The target is the Big-1 domain of YeeJ, an inverse autotransporter adhesin from Escherichia coli O157:H7, and the starting design is a 92-residue minibinder. All structures and binding effects described here come from computation, not from experiment.

Target sequence: KLTLSASSPLIGVNSPTGATLTATLTSANGTPVEGQVINFSVTPEGATLSGGKVRTNSSGQAPVVLTSNKVGTYTVTASFHNGVTIQTQTIVKV

Starting design: SEIRFTIEDEDGRILSIITVDEPTEALAFLEAALGVPISEISEATFRVNPDSSDDALVDVRYLRNGRRESTRIPKRDFERFQDLLMEYALSQ

This is the structural model for those sequences.
């Protein structure tokens, strides 16, 4: 199971801390999955992610930070690919 | 060929999107649960209540040879399908 959460659904333009997006990957029985690469993207143009590929940690989590200098509504997608592609998304407003 | 699966909550919000482009045990299981040849399906959407019981029915809307069809499967079959997909993905 792959889920994606944001530390805040709304951040200010040029916020120095931004919004932290955390992808969580768990196995069928709810056990955290460590060491898997999560790919992140954002649409539309105007926001910056701190990284595009992040491995899950021992809690099954892969965090990235979104910042933007442009007002907008941004959709962040986290995906996991290994024989199949699983993706999830969330929205952050700036 | 690939098959795109979308998982929605009861409000129509997308919870997950899964793309499978190779034969897996999960697809064979889903074929049996749906009663429809999986080779004829290009996309399917599951409407699920995460809080419902295992005996609840999950609505499945799918595109079969360009035509929209729908059915219902037990939530336990939907969950088994997801489990088999994750087991496959983690075993690679």
């Amino acid at each position: 199971k792959l889920t994606l959460s944001a530390s805040s659904p709304l951040i200010g333009v040029n916020s120095p801390t931004g919004a932290t997006l955390t992808a969580t990957l768990t196995s069928a029985n709810g056990t955290p999955v460590e060491g898997q690469v999560i790919n992140f993207s954002v649409t539309p143009e105007g926001a910056t992610l701190s990284g595009g590929k992040v491995r899950t940690n021992s809690s099954g989590q892969a965090p990235v930070v979104l910042t933007s200098n442009k007002v907008g509504t941004y959709t962040v997608t986290a995906s996991f690919h290994n024989g199949v592609t699983i993706q999830t998304q969330t929205i952050v407003k700036v | 060929s690939e098959i795109r699966f979308t998982i929605e909550d009861e409000d129509g919000r997308i919870l997950s999107i899964i793309t499978v482009d190779e034969p897996t045990e999960a697809l064979a299981f889903l074929e049996a649960a749906l009663g429809v040849p999986i080779s004829e399906i290009s996309e399917a959407t599951f409407r699920v209540n995460p809080d419902s019981s295992d005996d609840a029915l999950v609505d499945v809307r799918y595109l079969r040879n360009g035509r929209r069809e729908s059915t219902r499967i037990p939530k336990r079959d939907f969950e088994r399908f997801q489990d088999l997909l994750m087991e496959y993905a983690l075993s690679q």

The binder meets the target with a strand and a helix. Its second strand lies alongside a target strand, where binder Leu15, Ile17 and Thr19 form backbone hydrogen bonds with target Thr88, Gln87 and Thr85, respectively. Its second helix brings Met86, Tyr88, Ala89 and Leu90 against a neighbouring, largely nonpolar surface that includes target Leu25, Val33, Phe80 and Val84. Each mutant is built on, and compared with, the best design so far, called the working design. Mutations always refer to binder positions.

## Mutant 1: T19S and E22G

Binder Thr19 pairs through its backbone with target Thr85, while Glu22, in a binder loop, only grazes target Gly83. With both shortened, predicted binding is essentially unchanged, and neither mutation is kept. Ser19 preserves the hydrogen bond, which needs no particular side chain, and Gly22 makes no lasting contact. Nearby contacts shift without evident net benefit.

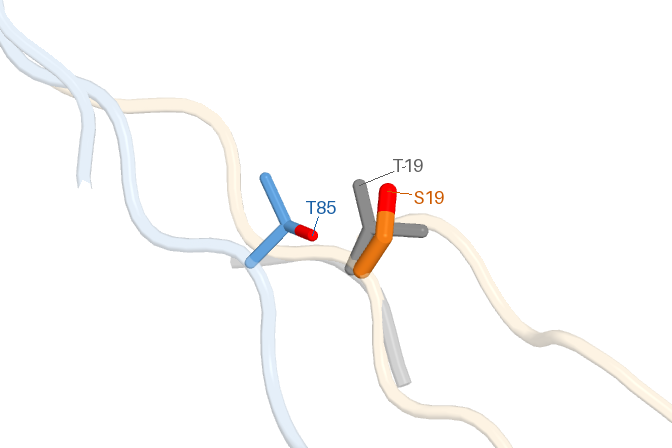
T19S beside target Thr85, with the old side chain in gray, the new one in orange and the target in blue. These views use one predicted model apiece and draw its polar contacts as dashes; the text goes by what most predictions agree on, which may be fewer bonds.

## Mutant 2: S16L

Ser16, on the binder's second strand, forms a hydrogen bond with the backbone of target Gln87. Replacing it with leucine brings a large predicted gain, and this mutant becomes the working design. Leu16 rests against target Ile86, binder Met86 now reaches the same residue, and binder Leu90 meets target Phe80. Enclosing Ile86 in nonpolar side chains is probably worth more than a serine hydrogen bond for which water can compete.

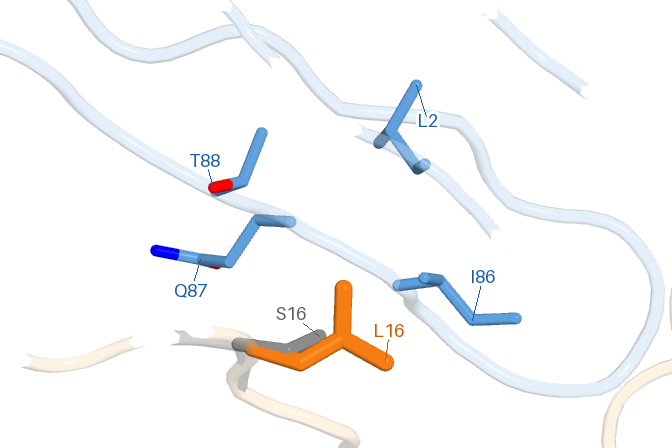
S16L with target Leu2, Ile86, Gln87 and Thr88.

## Mutant 3: T19S

Binder Thr19, the backbone partner of target Thr85, now becomes serine on its own. The mutation is predicted to be harmful and is dropped. The hydrogen bond survives, but binder Ala89 and Leu90 lose target Phe80, while binder Met86 picks up that residue and target Leu25. Threonine's branched side chain may steady the strand, although mutant 1 suggests that its value depends on the surrounding sequence.

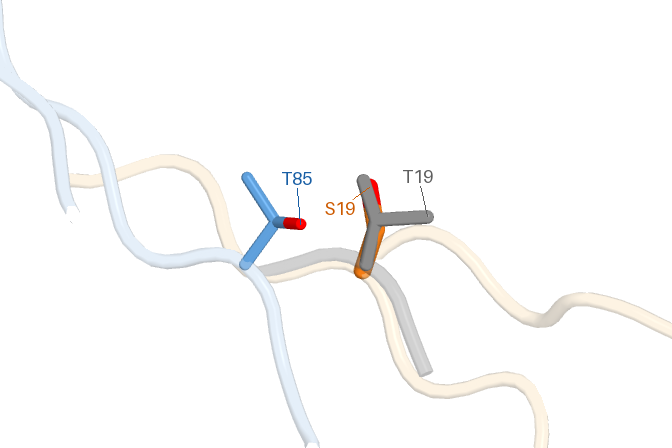
T19S opposite target Thr85.

## Mutant 4: T19Y and M86V

Tyrosine replaces binder Thr19 opposite target Thr85, and valine replaces the helix residue Met86, which touches target Lys1 and Ile86. This mutant is expected to be a much weaker binder and is set aside. No reliable bound arrangement emerges. Valine lacks methionine's reach and suits a helix less well, which may contribute, but the tyrosine could also be responsible.

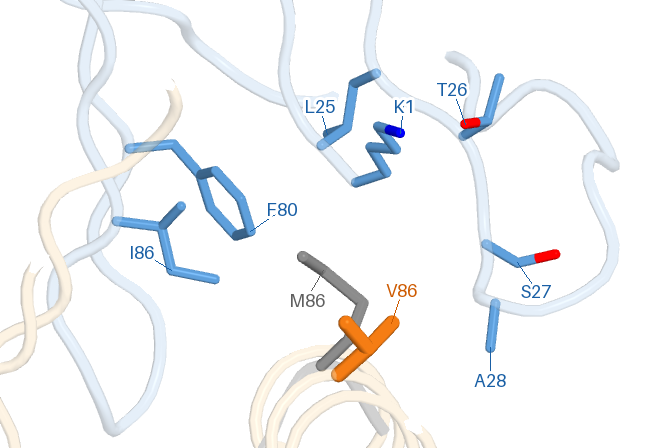
M86V with nearby target residues, including Lys1, Leu25, Phe80 and Ile86.

## Mutant 5: I3T and I41V

Neither Ile3, in the binder's first strand, nor Ile41, in a loop, has a persistent contact with the target. The pair of mutations is predicted to be harmless but offers no advantage, so the working design stays. Both new residues remain off the interface, and binder Ala89 loses its contact with target Phe80 at no apparent cost.

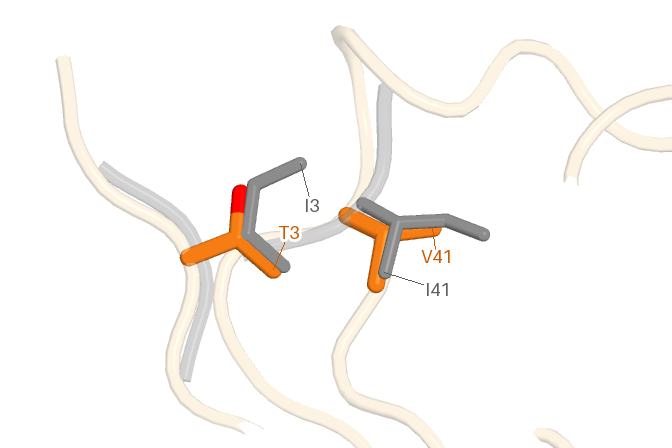
I3T and I41V, with no target residue close enough to show.

## Mutant 6: A89M and Q92L

Binder Ala89 touches target Phe80 and makes a backbone hydrogen bond to target Asn82, on which the binder's terminal Gln92 also rests. The predicted effect of replacing both is negative, and neither mutation is retained. Leu92 stays on Asn82, and Met89 spreads across target Phe80, Val84 and Ile86. However, binder Leu16 and Met86 both lose Ile86, suggesting that the methionine displaces useful packing.

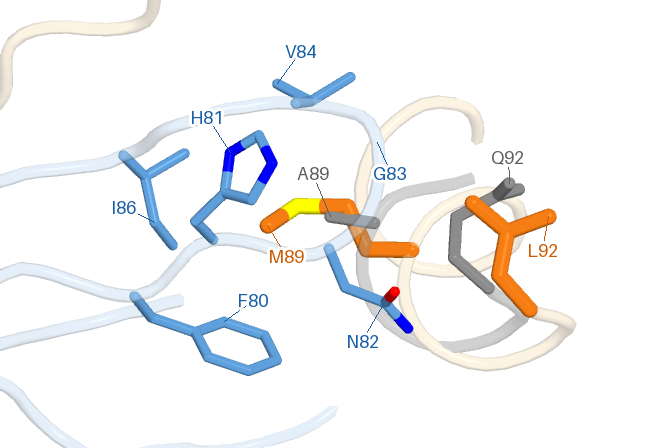
A89M and Q92L beside target Phe80 through Val84, and Ile86.

## Mutant 7: P50E

Glutamate replaces Pro50, a binder loop residue that does not engage the target. Predicted binding is about the same, and proline stays. Glu50 finds no target partner either, which fits the result, although the binder helix sheds some contact with target Phe80 and Ile86.

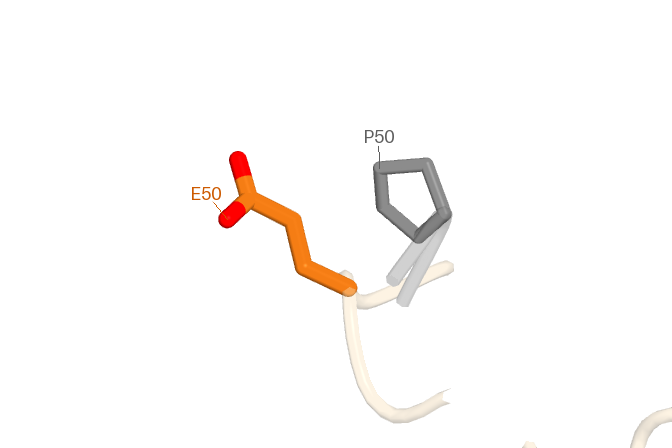
P50E, with no target residue near enough to be drawn.

## Mutant 8: L85M

Leu85, on the binder's second helix, only brushes target Val84. With methionine in its place, predicted binding is improved, and the mutation joins the working design. Met85 settles against Val84, and binder Ala89 gains contact with target Ile86. The flexible, unbranched side chain probably reaches a nonpolar surface that leucine cannot comfortably cover.

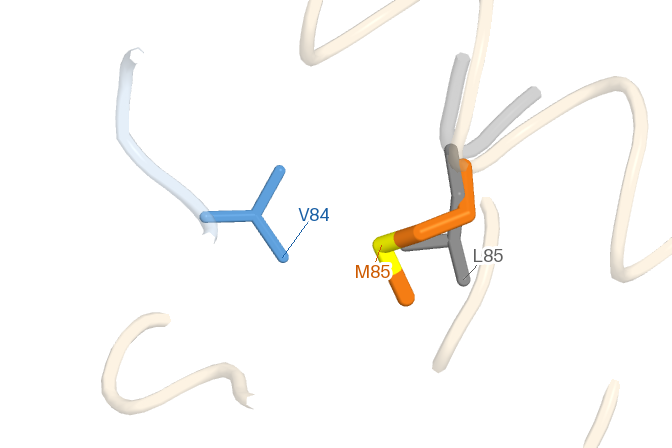
L85M next to target Val84.

## Mutant 9: V20A and P74T

Binder Val20, on the second strand, leans on target Val84, whereas Pro74, on the fifth, has no regular target partner. Together the mutations give a slight predicted gain, and both are carried forward. Ala20 hardly reaches Val84, and Thr74 remains off the interface. The contacts do not explain the gain, and neither mutation can be credited alone.

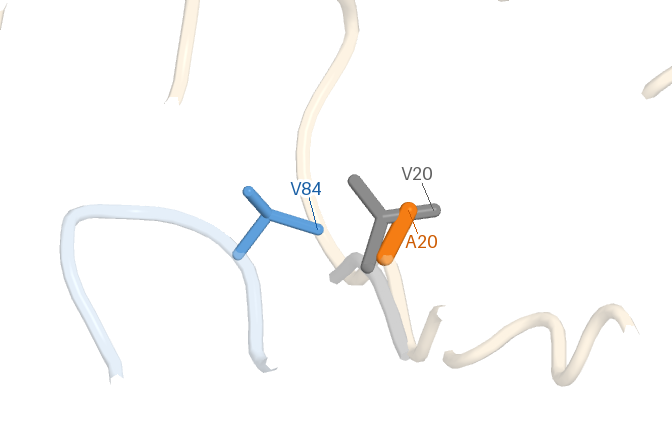
V20A near target Val84.

## Mutant 10: T19S and M85I

Serine again replaces binder Thr19 opposite target Thr85, while isoleucine replaces binder Met85 against target Val84. The result is a predicted loss, so the working design stands. Both positions keep their contacts, and target Lys1 gains a hydrogen bond with binder Gln82 and a salt bridge with binder Asp83. Yet binder Met86 and Ala89 lose target Ile86, and the polar additions seem not to compensate. T19S could account for the loss by itself, given mutant 3.

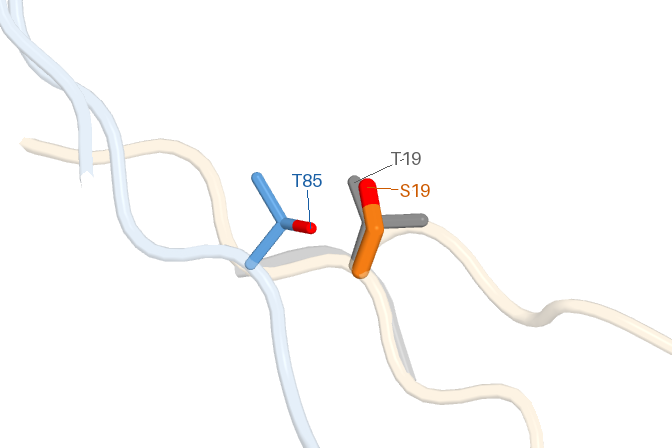
T19S alongside target Thr85.

## Mutant 11: I18Y and A20V

Binder Ile18, which lies against target Ile86, becomes tyrosine, and Ala20, at the fringe of target Val84, reverts to valine. Predicted binding is sharply reduced, and the pair is discarded. Tyr18 still touches Ile86 and Val20 regains Val84, but binder Ile14, Met85 and Ala89 lose target Gln89, Val84 and Phe80, respectively. The added bulk on the strand may keep neighbouring side chains from seating.

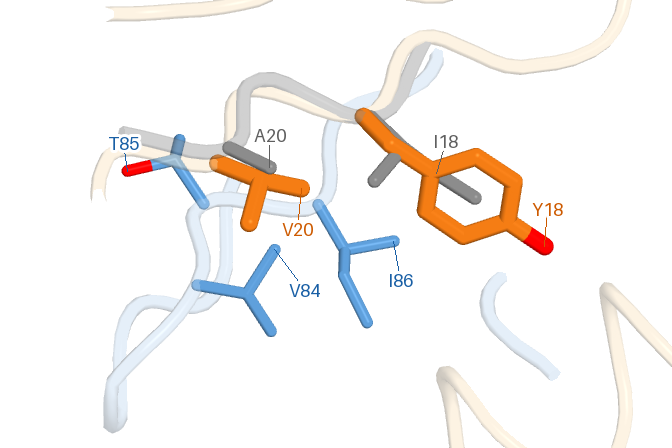
I18Y and A20V with target Val84, Thr85 and Ile86.

## Mutant 12: I14T and T19L

Ile14, in a binder loop, touches target Gln89, and binder Thr19 pairs with target Thr85. The double mutant is expected to be a weaker binder and is not adopted. Both contacts persist, and Leu19 adds packing against Thr85, so the contacts offer no clear explanation. Leucine's weaker preference for strands and the smaller nonpolar surface of Thr14 are possible causes.

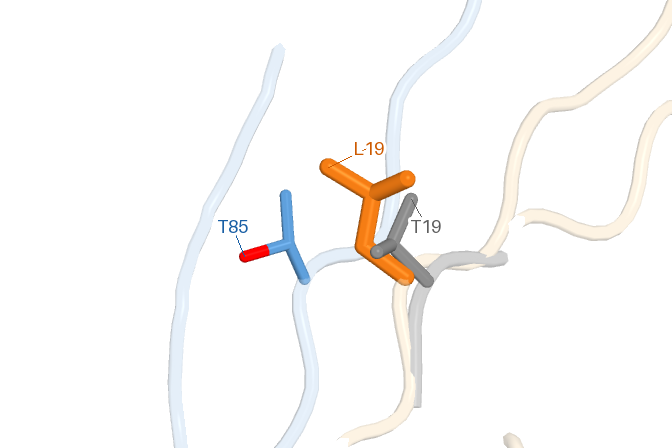
T19L beside target Thr85.

## Mutant 13: I18W and E22F

Aromatic residues replace binder Ile18, which contacts target Ile86, and binder Glu22, which skims target Gly83. The predicted effect is strongly negative, and both mutations are dropped. The binder cannot be placed on the target with confidence. Together with mutant 11, this suggests that position 18 has little room for a ring, although neither mutant tests that position alone.

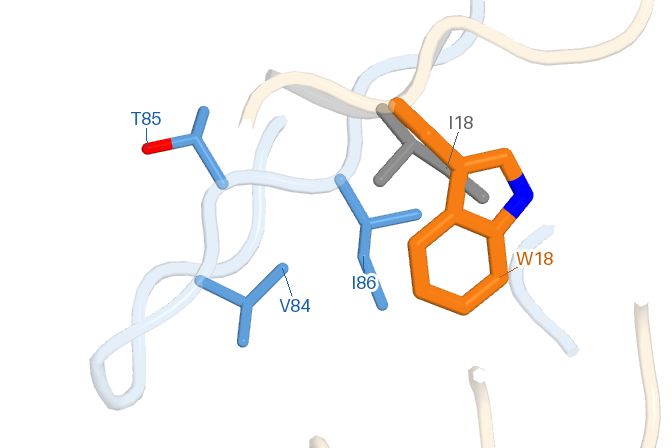
I18W with target Val84, Thr85 and Ile86.

## Mutant 14: M86D and A89H

Binder Met86 touches target Lys1 and Ile86, and binder Ala89 sits against target Phe80 and Ile86. Changing them to aspartate and histidine is predicted to be very harmful, and the working design is retained. The modelled complex is too uncertain to assign contacts. Although aspartate could in principle pair with Lys1, placing a charge and a polar ring against this nonpolar patch is probably costly.

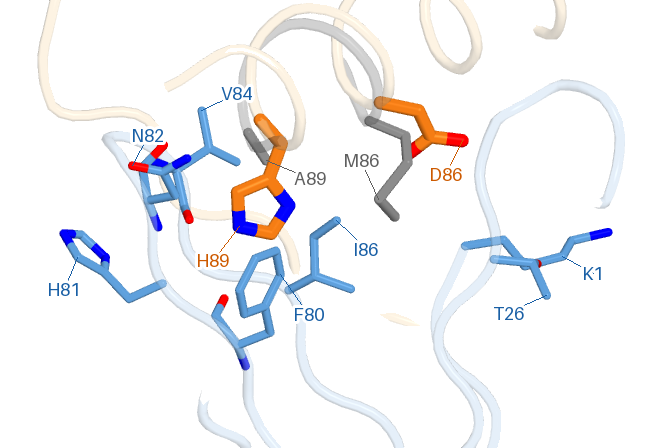
M86D and A89H amid target residues including Lys1, Phe80, Asn82 and Ile86.

## Mutant 15: L90I

Leu90, late in the binder's second helix, contacts target Ser27, Val33 and Phe80. Isoleucine leaves predicted binding roughly unchanged and is not carried forward. Ile90 keeps only Val33, while binder Glu87 gains target Ala28. The position appears to tolerate a differently shaped nonpolar side chain of the same size.

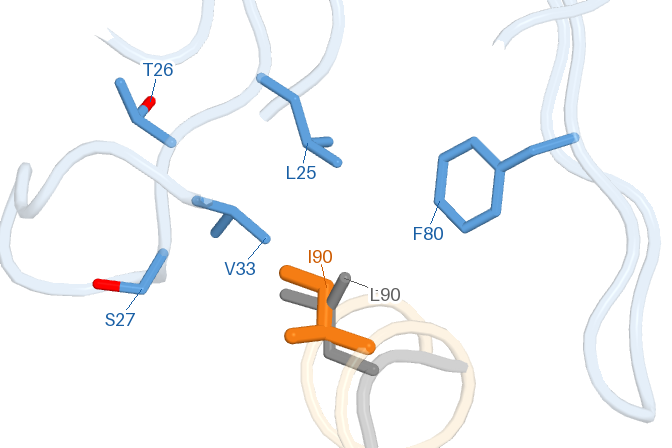
L90I with target Leu25, Thr26, Ser27, Val33 and Phe80.

## Mutant 16: Y88A and A89L

Binder Tyr88, which covers target Gly83 and Val84, shrinks to alanine, and binder Ala89, facing target Phe80 and Ile86, grows to leucine. A large predicted loss follows, and neither mutation is kept. No dependable binding geometry is found. Uncovering the target loop, crowding position 89, or both may unseat the helix.

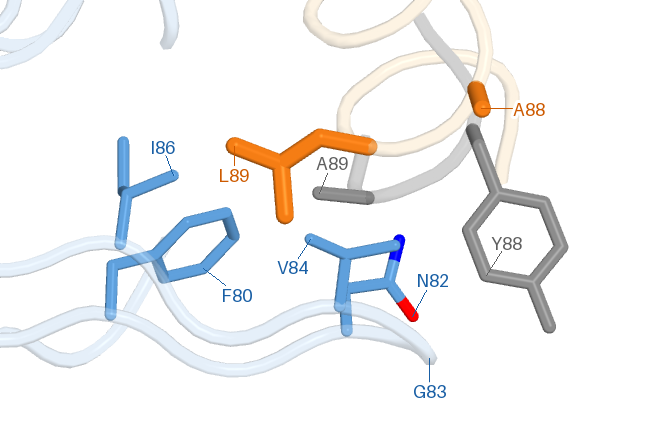
Y88A and A89L with target Phe80, Asn82, Gly83, Val84 and Ile86.

## Mutant 17: I17L

Binder Ile17 both pairs with the backbone of target Gln87 and rests against that residue. With leucine here, predicted binding is reduced, so isoleucine stays. Leu17 maintains both interactions, though binder Leu90 loses target Ser27. Isoleucine branches next to the backbone, at the beta carbon, and may therefore hold the strand's shape better.

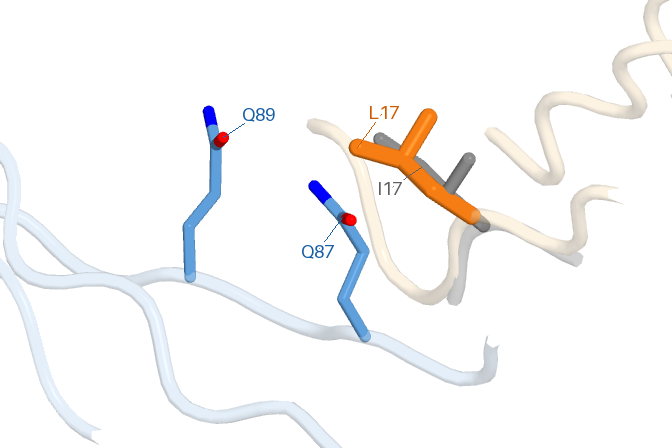
I17L beside target Gln87 and Gln89.

## The final design

The best design overall is mutant 9, which carries S16L, V20A, P74T and L85M. It is expected to be a much stronger binder than the starting design, and its interface is modelled with confidence.

Final sequence: SEIRFTIEDEDGRILLIITADEPTEALAFLEAALGVPISEISEATFRVNPDSSDDALVDVRYLRNGRRESTRITKRDFERFQDLMMEYALSQ

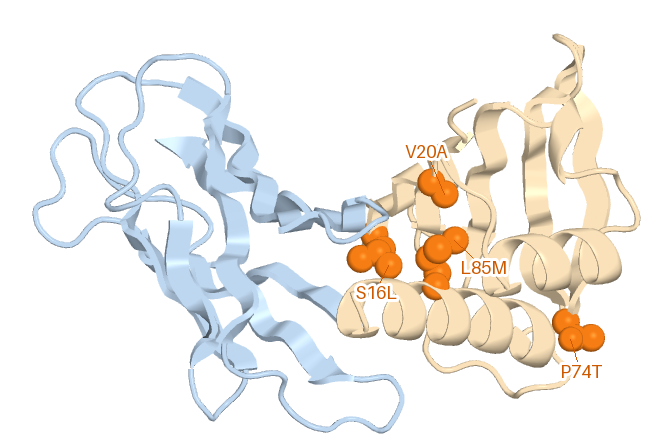
The final complex, with the target in pale blue, the binder in pale orange and the side chains that differ from the start as orange spheres.

## What the target asks of a binder

The predictions favor a binder that pairs a strand with target Thr85 through Thr88 and surrounds target Phe80, Val84 and Ile86 with closely fitting nonpolar side chains. The clearest support is for leucine at binder position 16, against Ile86, and methionine at binder position 85, against Val84. Along the binder strand, the beta-branched Ile17, Ile18 and Thr19 are preferred. On the helix, the favored set is a long nonpolar Met86, an aromatic Tyr88, a small Ala89 and either leucine or isoleucine at 90, although the evidence for positions 18, 86, 88 and 89 comes only from paired mutations.

The predictions disfavor designs with aromatic rings at binder position 18, larger residues at 89, or short or charged residues at 86. Additional contacts do not ensure a predicted gain, particularly when they come at the expense of existing packing around target Ile86.